Researcher: The target is a DUF3783 domain-containing protein from Eubacteriales. Its sequence is: MKRQDMKMNQRKNSGAAVLLYNLDGSERARKIKFILVRMGVRIKNIKKEDYLKPIGALAGVPGIEPGGSCYDGPGFTEEMLVMKGFTGRQIDEMIMSFRKEKLKKINLKAVLTDTNQTWDSMTLYENLRDEHEEMSGQ

The starting design is a 73-residue minibinder: ESERRRRLLALALEIREFLGPYVEDDPDALIWASVEVLRERTGLSEEEARRIVERAFELFKRLRRRRRRRRRR

The two are predicted to dock like this:
């Protein structure tokens, strides 16, 4: 049977992207990545060596230089997800798709902004980690 | 059956080319996304679709190696 509504026919050239940190090779991680690709979102797996580069440069924001030293520290192990160019509807669609597939959520999530796009990944992580720990009832 | 298999391999290569720009430096994600698209288009089981996709990706790698050798010669 041939399906005319296949995902290839619904590809979007929106420029939306997601930076992914520390997702493993599990079936859950594969489903997360497929959901994002099906939504027409580019996925970029960020390597520890790049953690001192501005997250806007990693996400492909024009005019942000990729600079930054190669990071050789311990990094972090928590999953993190950074959304570039998402609309509110796209954020809702992503969250609902994860729930529909019963996927354990990624606790550290951020939207790329004019302010944080110049931060490096370590700075973003520390801010999100602190926020998440506060919400979890330290 | 041989013709059907060739058509499935060609389709898997098309899927790979379509999905590739969305999946940077993540060969596992590209394989699994291609498997799911192939399954949706063809009704193949996961195992059957995976075999087709993996063979198509191996063929793709061989074609890229041949192009590199031609340029160096």
């Amino acid at each position: 049977m041939k399906r005319q509504d296949m995902k290839m026919n619904q590809r979007k050239n929106s420029g939306a992207a997601v930076l992914l940190y520390n997702l493993d090779g599990s079936e859950r991680a594969r489903k997360i990545k497929f959901i994002l690709v099906r939504m027409g979102v580019r996925i970029k797996n960020i390597k520890k060596e790049d953690y001192l580069k501005p997250i806007g440069a990693l996400a492909g924001v024009p005019g942000i230089e990729p600079g930054g030293s190669c990071y050789d520290g311990p990094g972090f192990t928590e999953e993190m997800l950074v959304m570039k160019g998402f609309t509110g509807r796209q954020i809702d669609e992503m969250i609902m798709s994860f729930r529909k597939e019963k996927l354990k959520k990624i606790n550290l999530k951020a939207v790329l902004t004019d302010t944080n796009q110049t931060w490096d990944s370590m700075t973003l992580y520390e801010n999100l980690r602190d926020e998440h720990e506060e919400m979890s009832g330290q | 059956e041989s013709e059907r298999r060739r058509r499935l391999l060609a389709l898997a290569l098309e899927i790979r080319e379509f999905l590739g720009p969305y999946v940077e430096d993540d060969p596992d994600a590209l394989i699994w996304a291609s498997v799911e698209v192939l399954r949706e288009r063809t009704g193949l089981s996961e195992e059957e679709a995976r075999r087709i996709v993996e063979r198509a990706f191996e063929l793709f790698k061989r074609l890229r190696r041949r192009r590199r050798r031609r340029r160096r010669r």

What is the site like?

Modeller: It combines a loop near the target's N terminus, a helix with basic and hydrophobic side chains, and a strand. The structures are computed, and every effect described comes from a prediction of the interface, not a measurement.

In binder helix 1, I15 and F18 rest against target M8. Binder Y22 lies among target R11, V37, G40 and R42 and shares a backbone hydrogen bond with I43. In the following binder loop, D26 forms a salt bridge with target K33 and a hydrogen bond to N45. Binder helix 2 covers target R30, K33 and F34.

Researcher: What happens with I to V at position 15 and F to Y at position 18?

Modeller: The variant performs about like the starting design in silico, so neither substitution is kept. Binder position 15 trades target M8 for M6, and position 18 trades M8 and R11 for M6 and N9, apparently an even exchange.

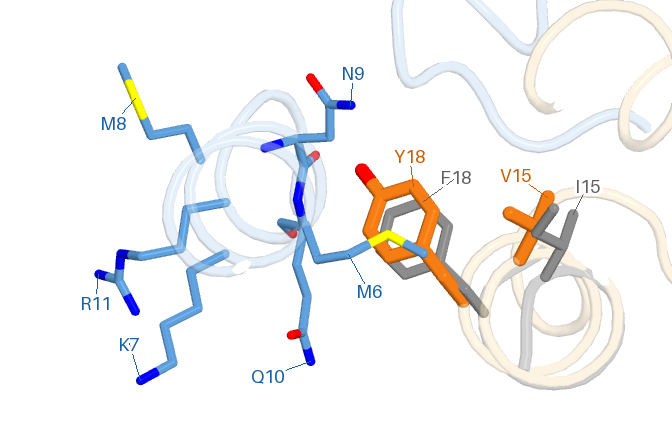
I to V at position 15 and F to Y at position 18 near target M6, M8, N9 and R11, with old side chains gray, new ones orange and target residues blue. These views use one predicted model apiece and draw its polar contacts as dashes; only those that persist from model to model count as bonds in the text.

Researcher: And D to E at position 26 with E to M at position 36?

Modeller: That underperforms badly in silico, with no reliable pose. The original residues meet target K33 and N45, and F34, respectively. Glutamate keeps aspartate's charge but may be too long here, though either substitution could be responsible.

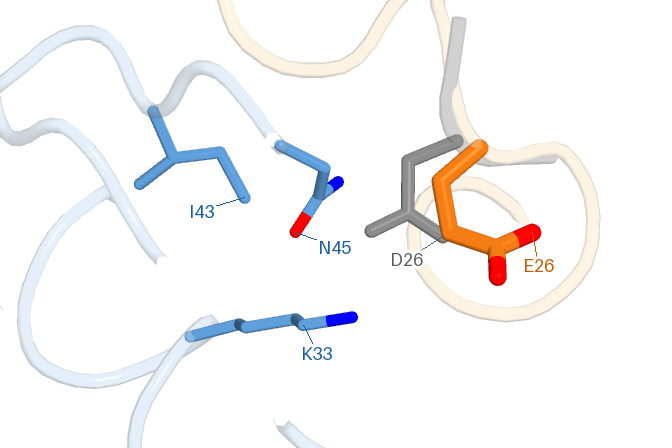
D to E at position 26, laid onto the earlier pose beside target K33, I43 and N45.

Researcher: What about R to Q at position 41 and R to E at position 50?

Modeller: This variant outperforms the start in silico and becomes the running best. In binder helix 2, R41 lies against target M8, whereas Q41 only grazes R3. Position 50, in helix 3, has no lasting contact either way. The contacts don't explain the gain, though less positive charge may suit this basic site.

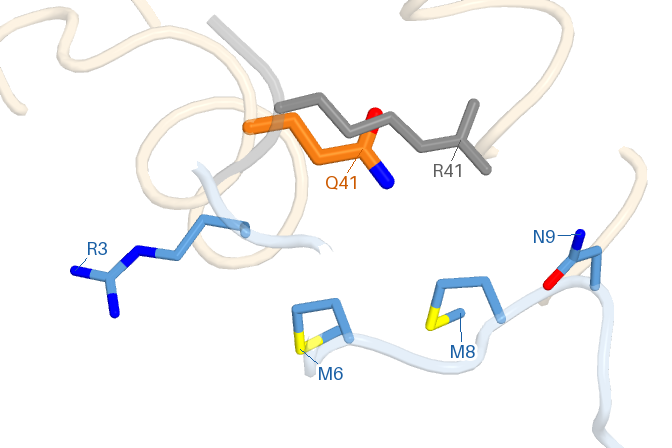
R to Q at position 41, with target R3, M6, M8 and N9.

Researcher: Next, F to Q at position 18 and L to E at position 19?

Modeller: In silico, it underperforms the running best. Binder E19 gains a salt bridge with target R11, but Q18 only brushes R11, and both positions give up M8. The new charge pair may not repay the lost hydrophobic packing.

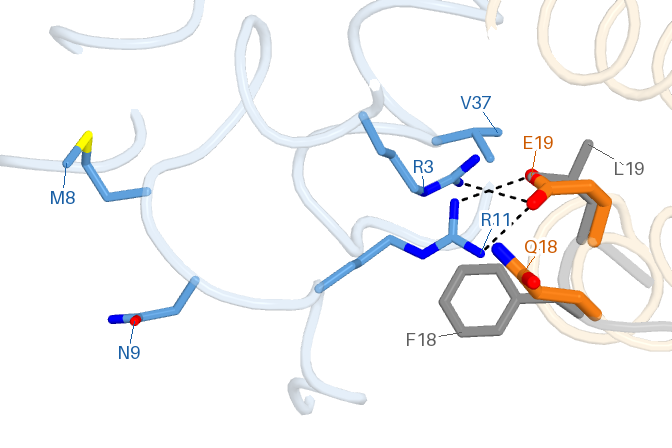
F to Q at position 18 and L to E at position 19, near target M8 and R11.

Researcher: How does Y to L at position 22 fare with E to W at position 36?

Modeller: It underperforms by a wide margin in silico, and its placement is uncertain. Leucine may not fill the ring's space beside target V37, G40 and R42, or tryptophan may crowd target F34.

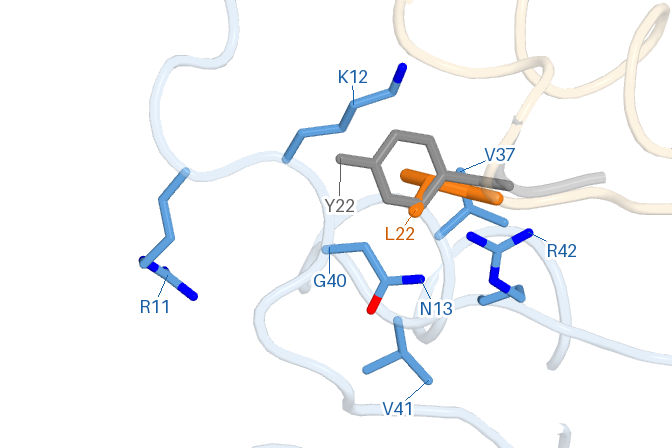
Y to L at position 22, among target R11, V37, G40 and R42.

Researcher: And F to K at position 18 with Q to L at position 41?

Modeller: The pair outperforms the running best in silico, and both are carried forward. Binder K18 lies against target M6 and M8 instead of M8 and R11, while L41 replaces a glancing touch on R3 with packing against M6. Leucine and lysine's hydrocarbon stem plausibly both suit these methionines.

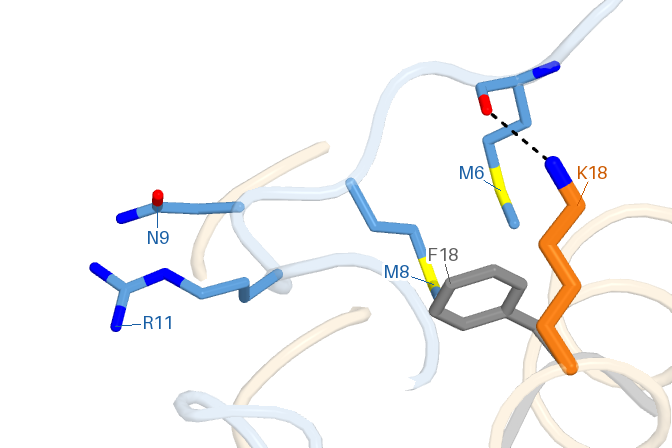
F to K at position 18, with target M6, M8, N9 and R11.

Researcher: What comes of E to R at position 14 and E to Q at position 40?

Modeller: The variant underperforms in silico. Binder position 14, in helix 1, loses target M6. In helix 2, neutral Q40 loses the salt bridge to target R38 and only skims M1 and F34. The pose shifts too, shedding more methionine contacts. Both substitutions add net positive charge, which may be unwelcome here.

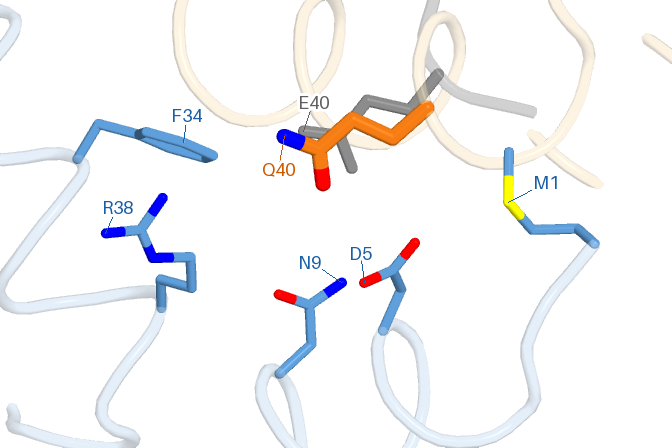
E to Q at position 40, near target M1, F34 and R38.

Researcher: Suppose D to E at position 26 comes with E to V at position 40?

Modeller: It underperforms heavily in silico, without a dependable pose. Valine cannot keep the salt bridge to target R38, and the longer acid may fit poorly between target K33 and N45.

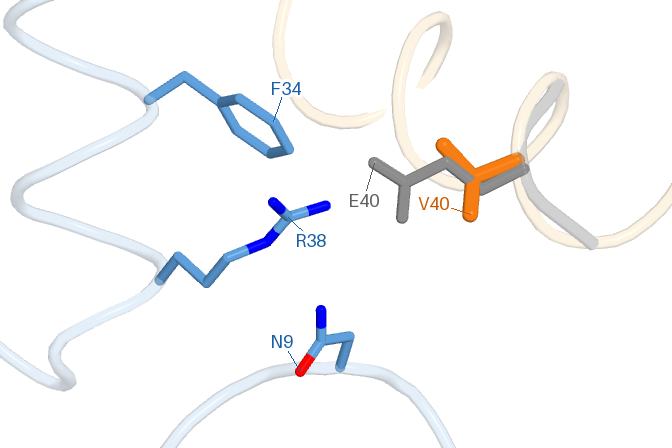
E to V at position 40, laid onto the earlier pose near target N9, F34 and R38.

Researcher: What about L to N at position 19 and D to T at position 26?

Modeller: This also greatly underperforms in silico, and the binder cannot be placed with confidence. Asparagine offers less hydrophobic surface to target M8, while threonine has no charge to pair with target K33. Either could matter.

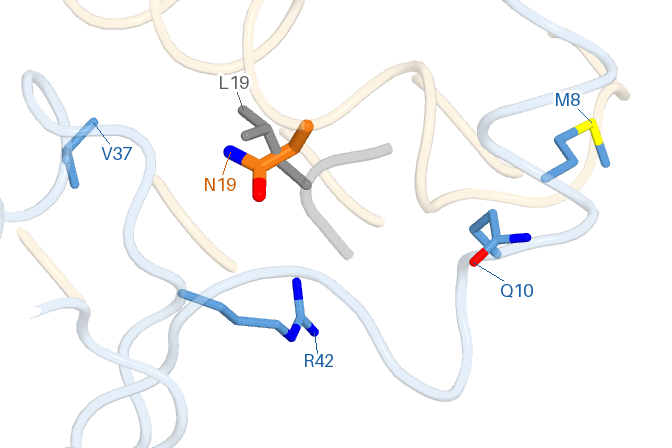
L to N at position 19, with target M8, Q10, V37 and R42.

Researcher: And D to E at position 28 with L to F at position 41?

Modeller: In silico, that underperforms severely. Binder E28, early in helix 2, grazes target G25 where aspartate has no regular partner. Binder F41 keeps target M6 and adds D5, while binder Y22 loses target N13. These modest changes don't explain so large a drop.

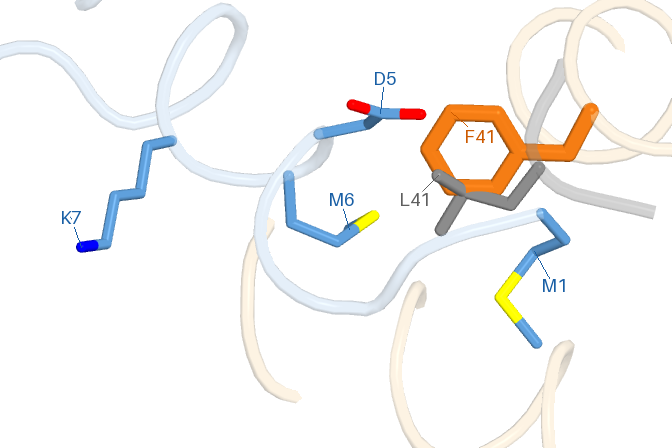
L to F at position 41, beside target D5, M6 and K7.

Researcher: How about L to I at position 11 and D to N at position 26?

Modeller: The variant underperforms sharply in silico, leaving no trustworthy pose. In the running best, L11 of helix 1 touches target M6. Asparagine is about aspartate's size but uncharged, so losing the bridge to target K33 is a plausible cause, although isoleucine may contribute.

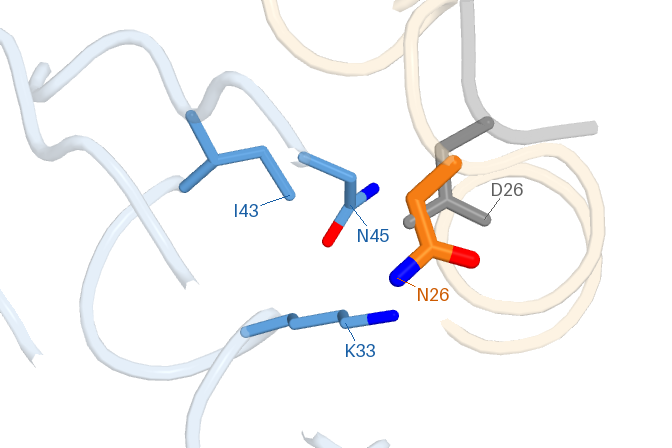
D to N at position 26, laid onto the earlier pose with target K33, I43 and N45.

Researcher: Then Y to E at position 22 with E to V at position 40?

Modeller: It underperforms by a long way in silico, with its pose unresolved. Binder Y22 hydrogen-bonds to the backbone of target N13 and lies against V37, G40 and R42. Glutamate probably cannot replace that ring, and valine removes the acid facing target R38.

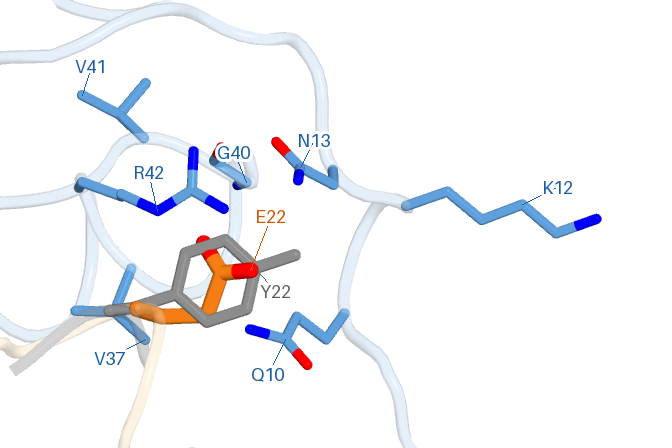
Y to E at position 22, laid onto the earlier pose among target N13, V37, G40 and R42.

Researcher: What do K to I at position 18 and E to M at position 40 do?

Modeller: Together they underperform in silico. Binder I18 loses target M6 and M8, and M40 exchanges the R38 salt bridge for a faint touch on F34. Binder V37 and L41 also lose their methionine contacts. New contacts from binder E24 to target I43 and K44 apparently don't compensate.

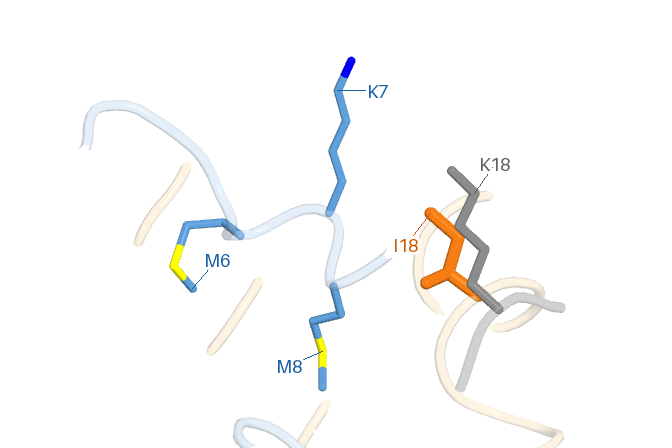
K to I at position 18, beside target M6, K7 and M8.

Researcher: And D to N at position 26 with V to T at position 37?

Modeller: That underperforms drastically in silico, and no convincing pose emerges. Both substitutions roughly preserve shape, which points to chemistry: one removes the charge facing target K33, and the other puts a hydroxyl where binder helix 2 meets target M8 and F34.

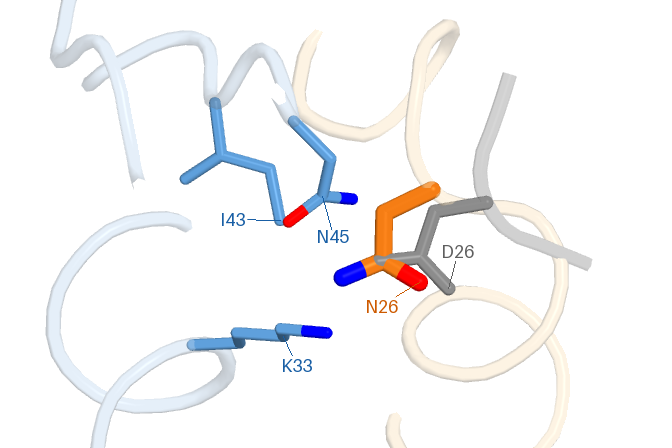
D to N at position 26, overlaid on the earlier pose near target K33, I43 and N45.

Researcher: What about Y to L at position 22 and D to F at position 26?

Modeller: In silico, the variant underperforms by a large margin, with no settled placement. Leucine lacks the ring and hydroxyl that tyrosine presents around target N13 and V37, and phenylalanine cannot reproduce the polar bonds to target K33 and N45.

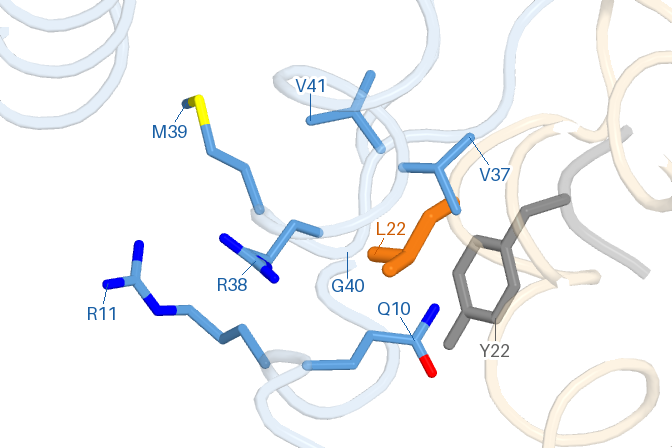
Y to L at position 22, laid onto the earlier pose near target R11, V37 and G40.

Researcher: How do I to L at position 15 and L to M at position 41 fare?

Modeller: They underperform in silico. Binder position 15 loses its light touch on target M6 and M8. Binder M41 leaves target M6 for R3, making a backbone hydrogen bond there. Binder E14 and K18 lose their methionine contacts too, suggesting that even conservative substitutions can unsettle this cluster.

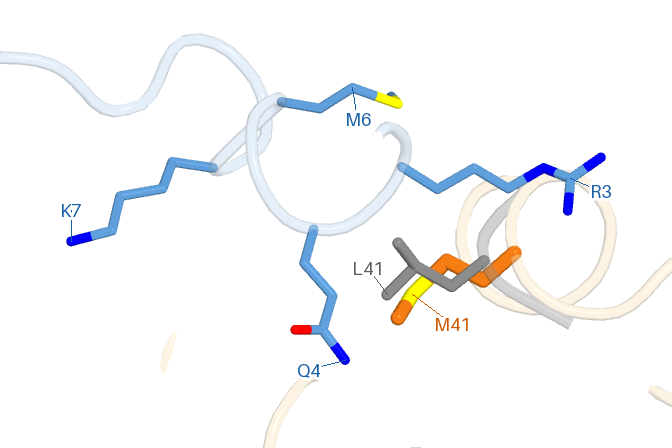
L to M at position 41, with target R3, Q4, M6 and K7.

Researcher: And Y to E at position 22 with L to Y at position 41?

Modeller: This underperforms steeply in silico, and its pose is unreliable. Losing the ring beside target V37 and R42 is a likely cause, but a bulkier residue at target M6 could also hurt.

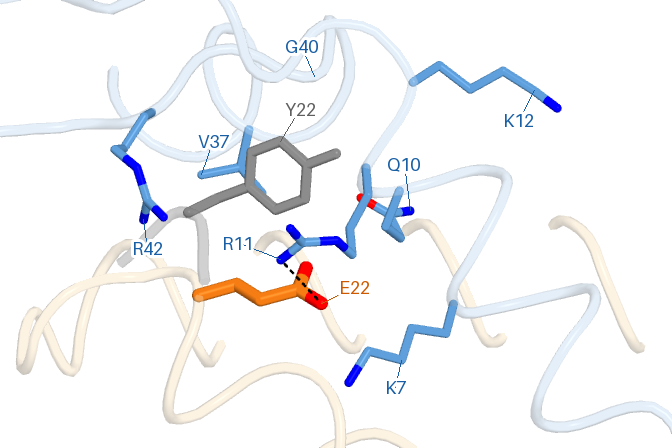
Y to E at position 22, near target R11, V37, G40 and R42.

Researcher: What happens with W to Y at position 32 and L to E at position 59?

Modeller: The variant outperforms the running best in silico, and both substitutions are kept. In binder helix 2, W32 contacts only target R30, whereas Y32 reaches R30, K31 and F34. Binder E24 also gains target K44. Position 59, in helix 3, has no stable contact before or after. The smaller ring may fit the target helix better, and the added acid may complement the basic site, but their effects can't be separated.

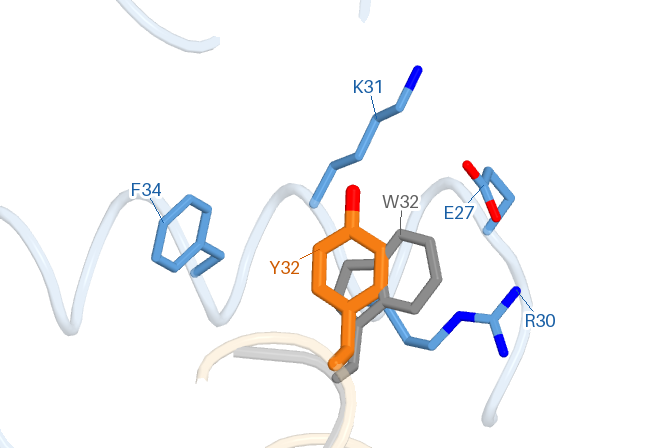
W to Y at position 32, beside target R30, K31 and F34.

Researcher: Which design is best overall?

Modeller: That last variant, which far outperforms the start in silico and has a confidently predicted interface. It carries F to K at position 18, W to Y at position 32, R to L at position 41, R to E at position 50 and L to E at position 59.

Its sequence is: ESERRRRLLALALEIREKLGPYVEDDPDALIYASVEVLRELTGLSEEEAERIVERAFEEFKRLRRRRRRRRRR

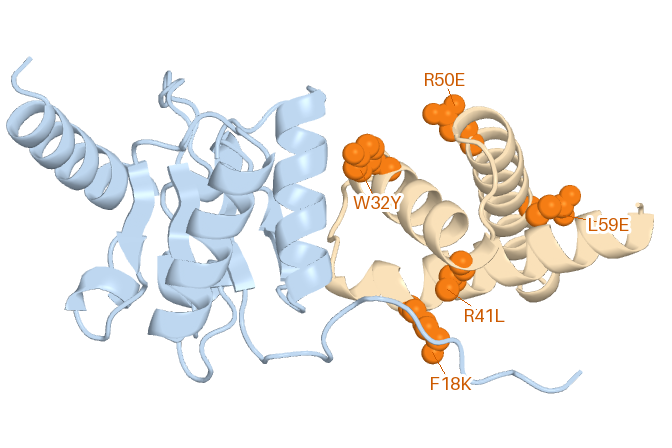
The whole final complex, with the target pale blue, the binder pale orange and side chains that differ from the start as orange spheres.

Researcher: So what does this target want from a binder?

Modeller: The predictions favor tyrosine at binder position 22, against target V37, G40 and R42, and aspartate at 26, paired with target K33 and N45. Every variant replacing either underperforms greatly, although substitutions always come in pairs, so individual roles are inferred.

They also favor glutamate at binder position 40 for target R38, and tyrosine at 32 along target R30, K31 and F34. Around target M6 and M8, they favor aliphatic surface from binder L11, I15, L19, V37, L41 and the stem of K18. Acids at binder positions 50 and 59 accompany gains without steady contact.

For predicted binding, avoid lengthening or neutralizing binder D26, replacing Y22, removing the charge at 40, making 19 or 37 polar, or putting an aromatic ring at 41.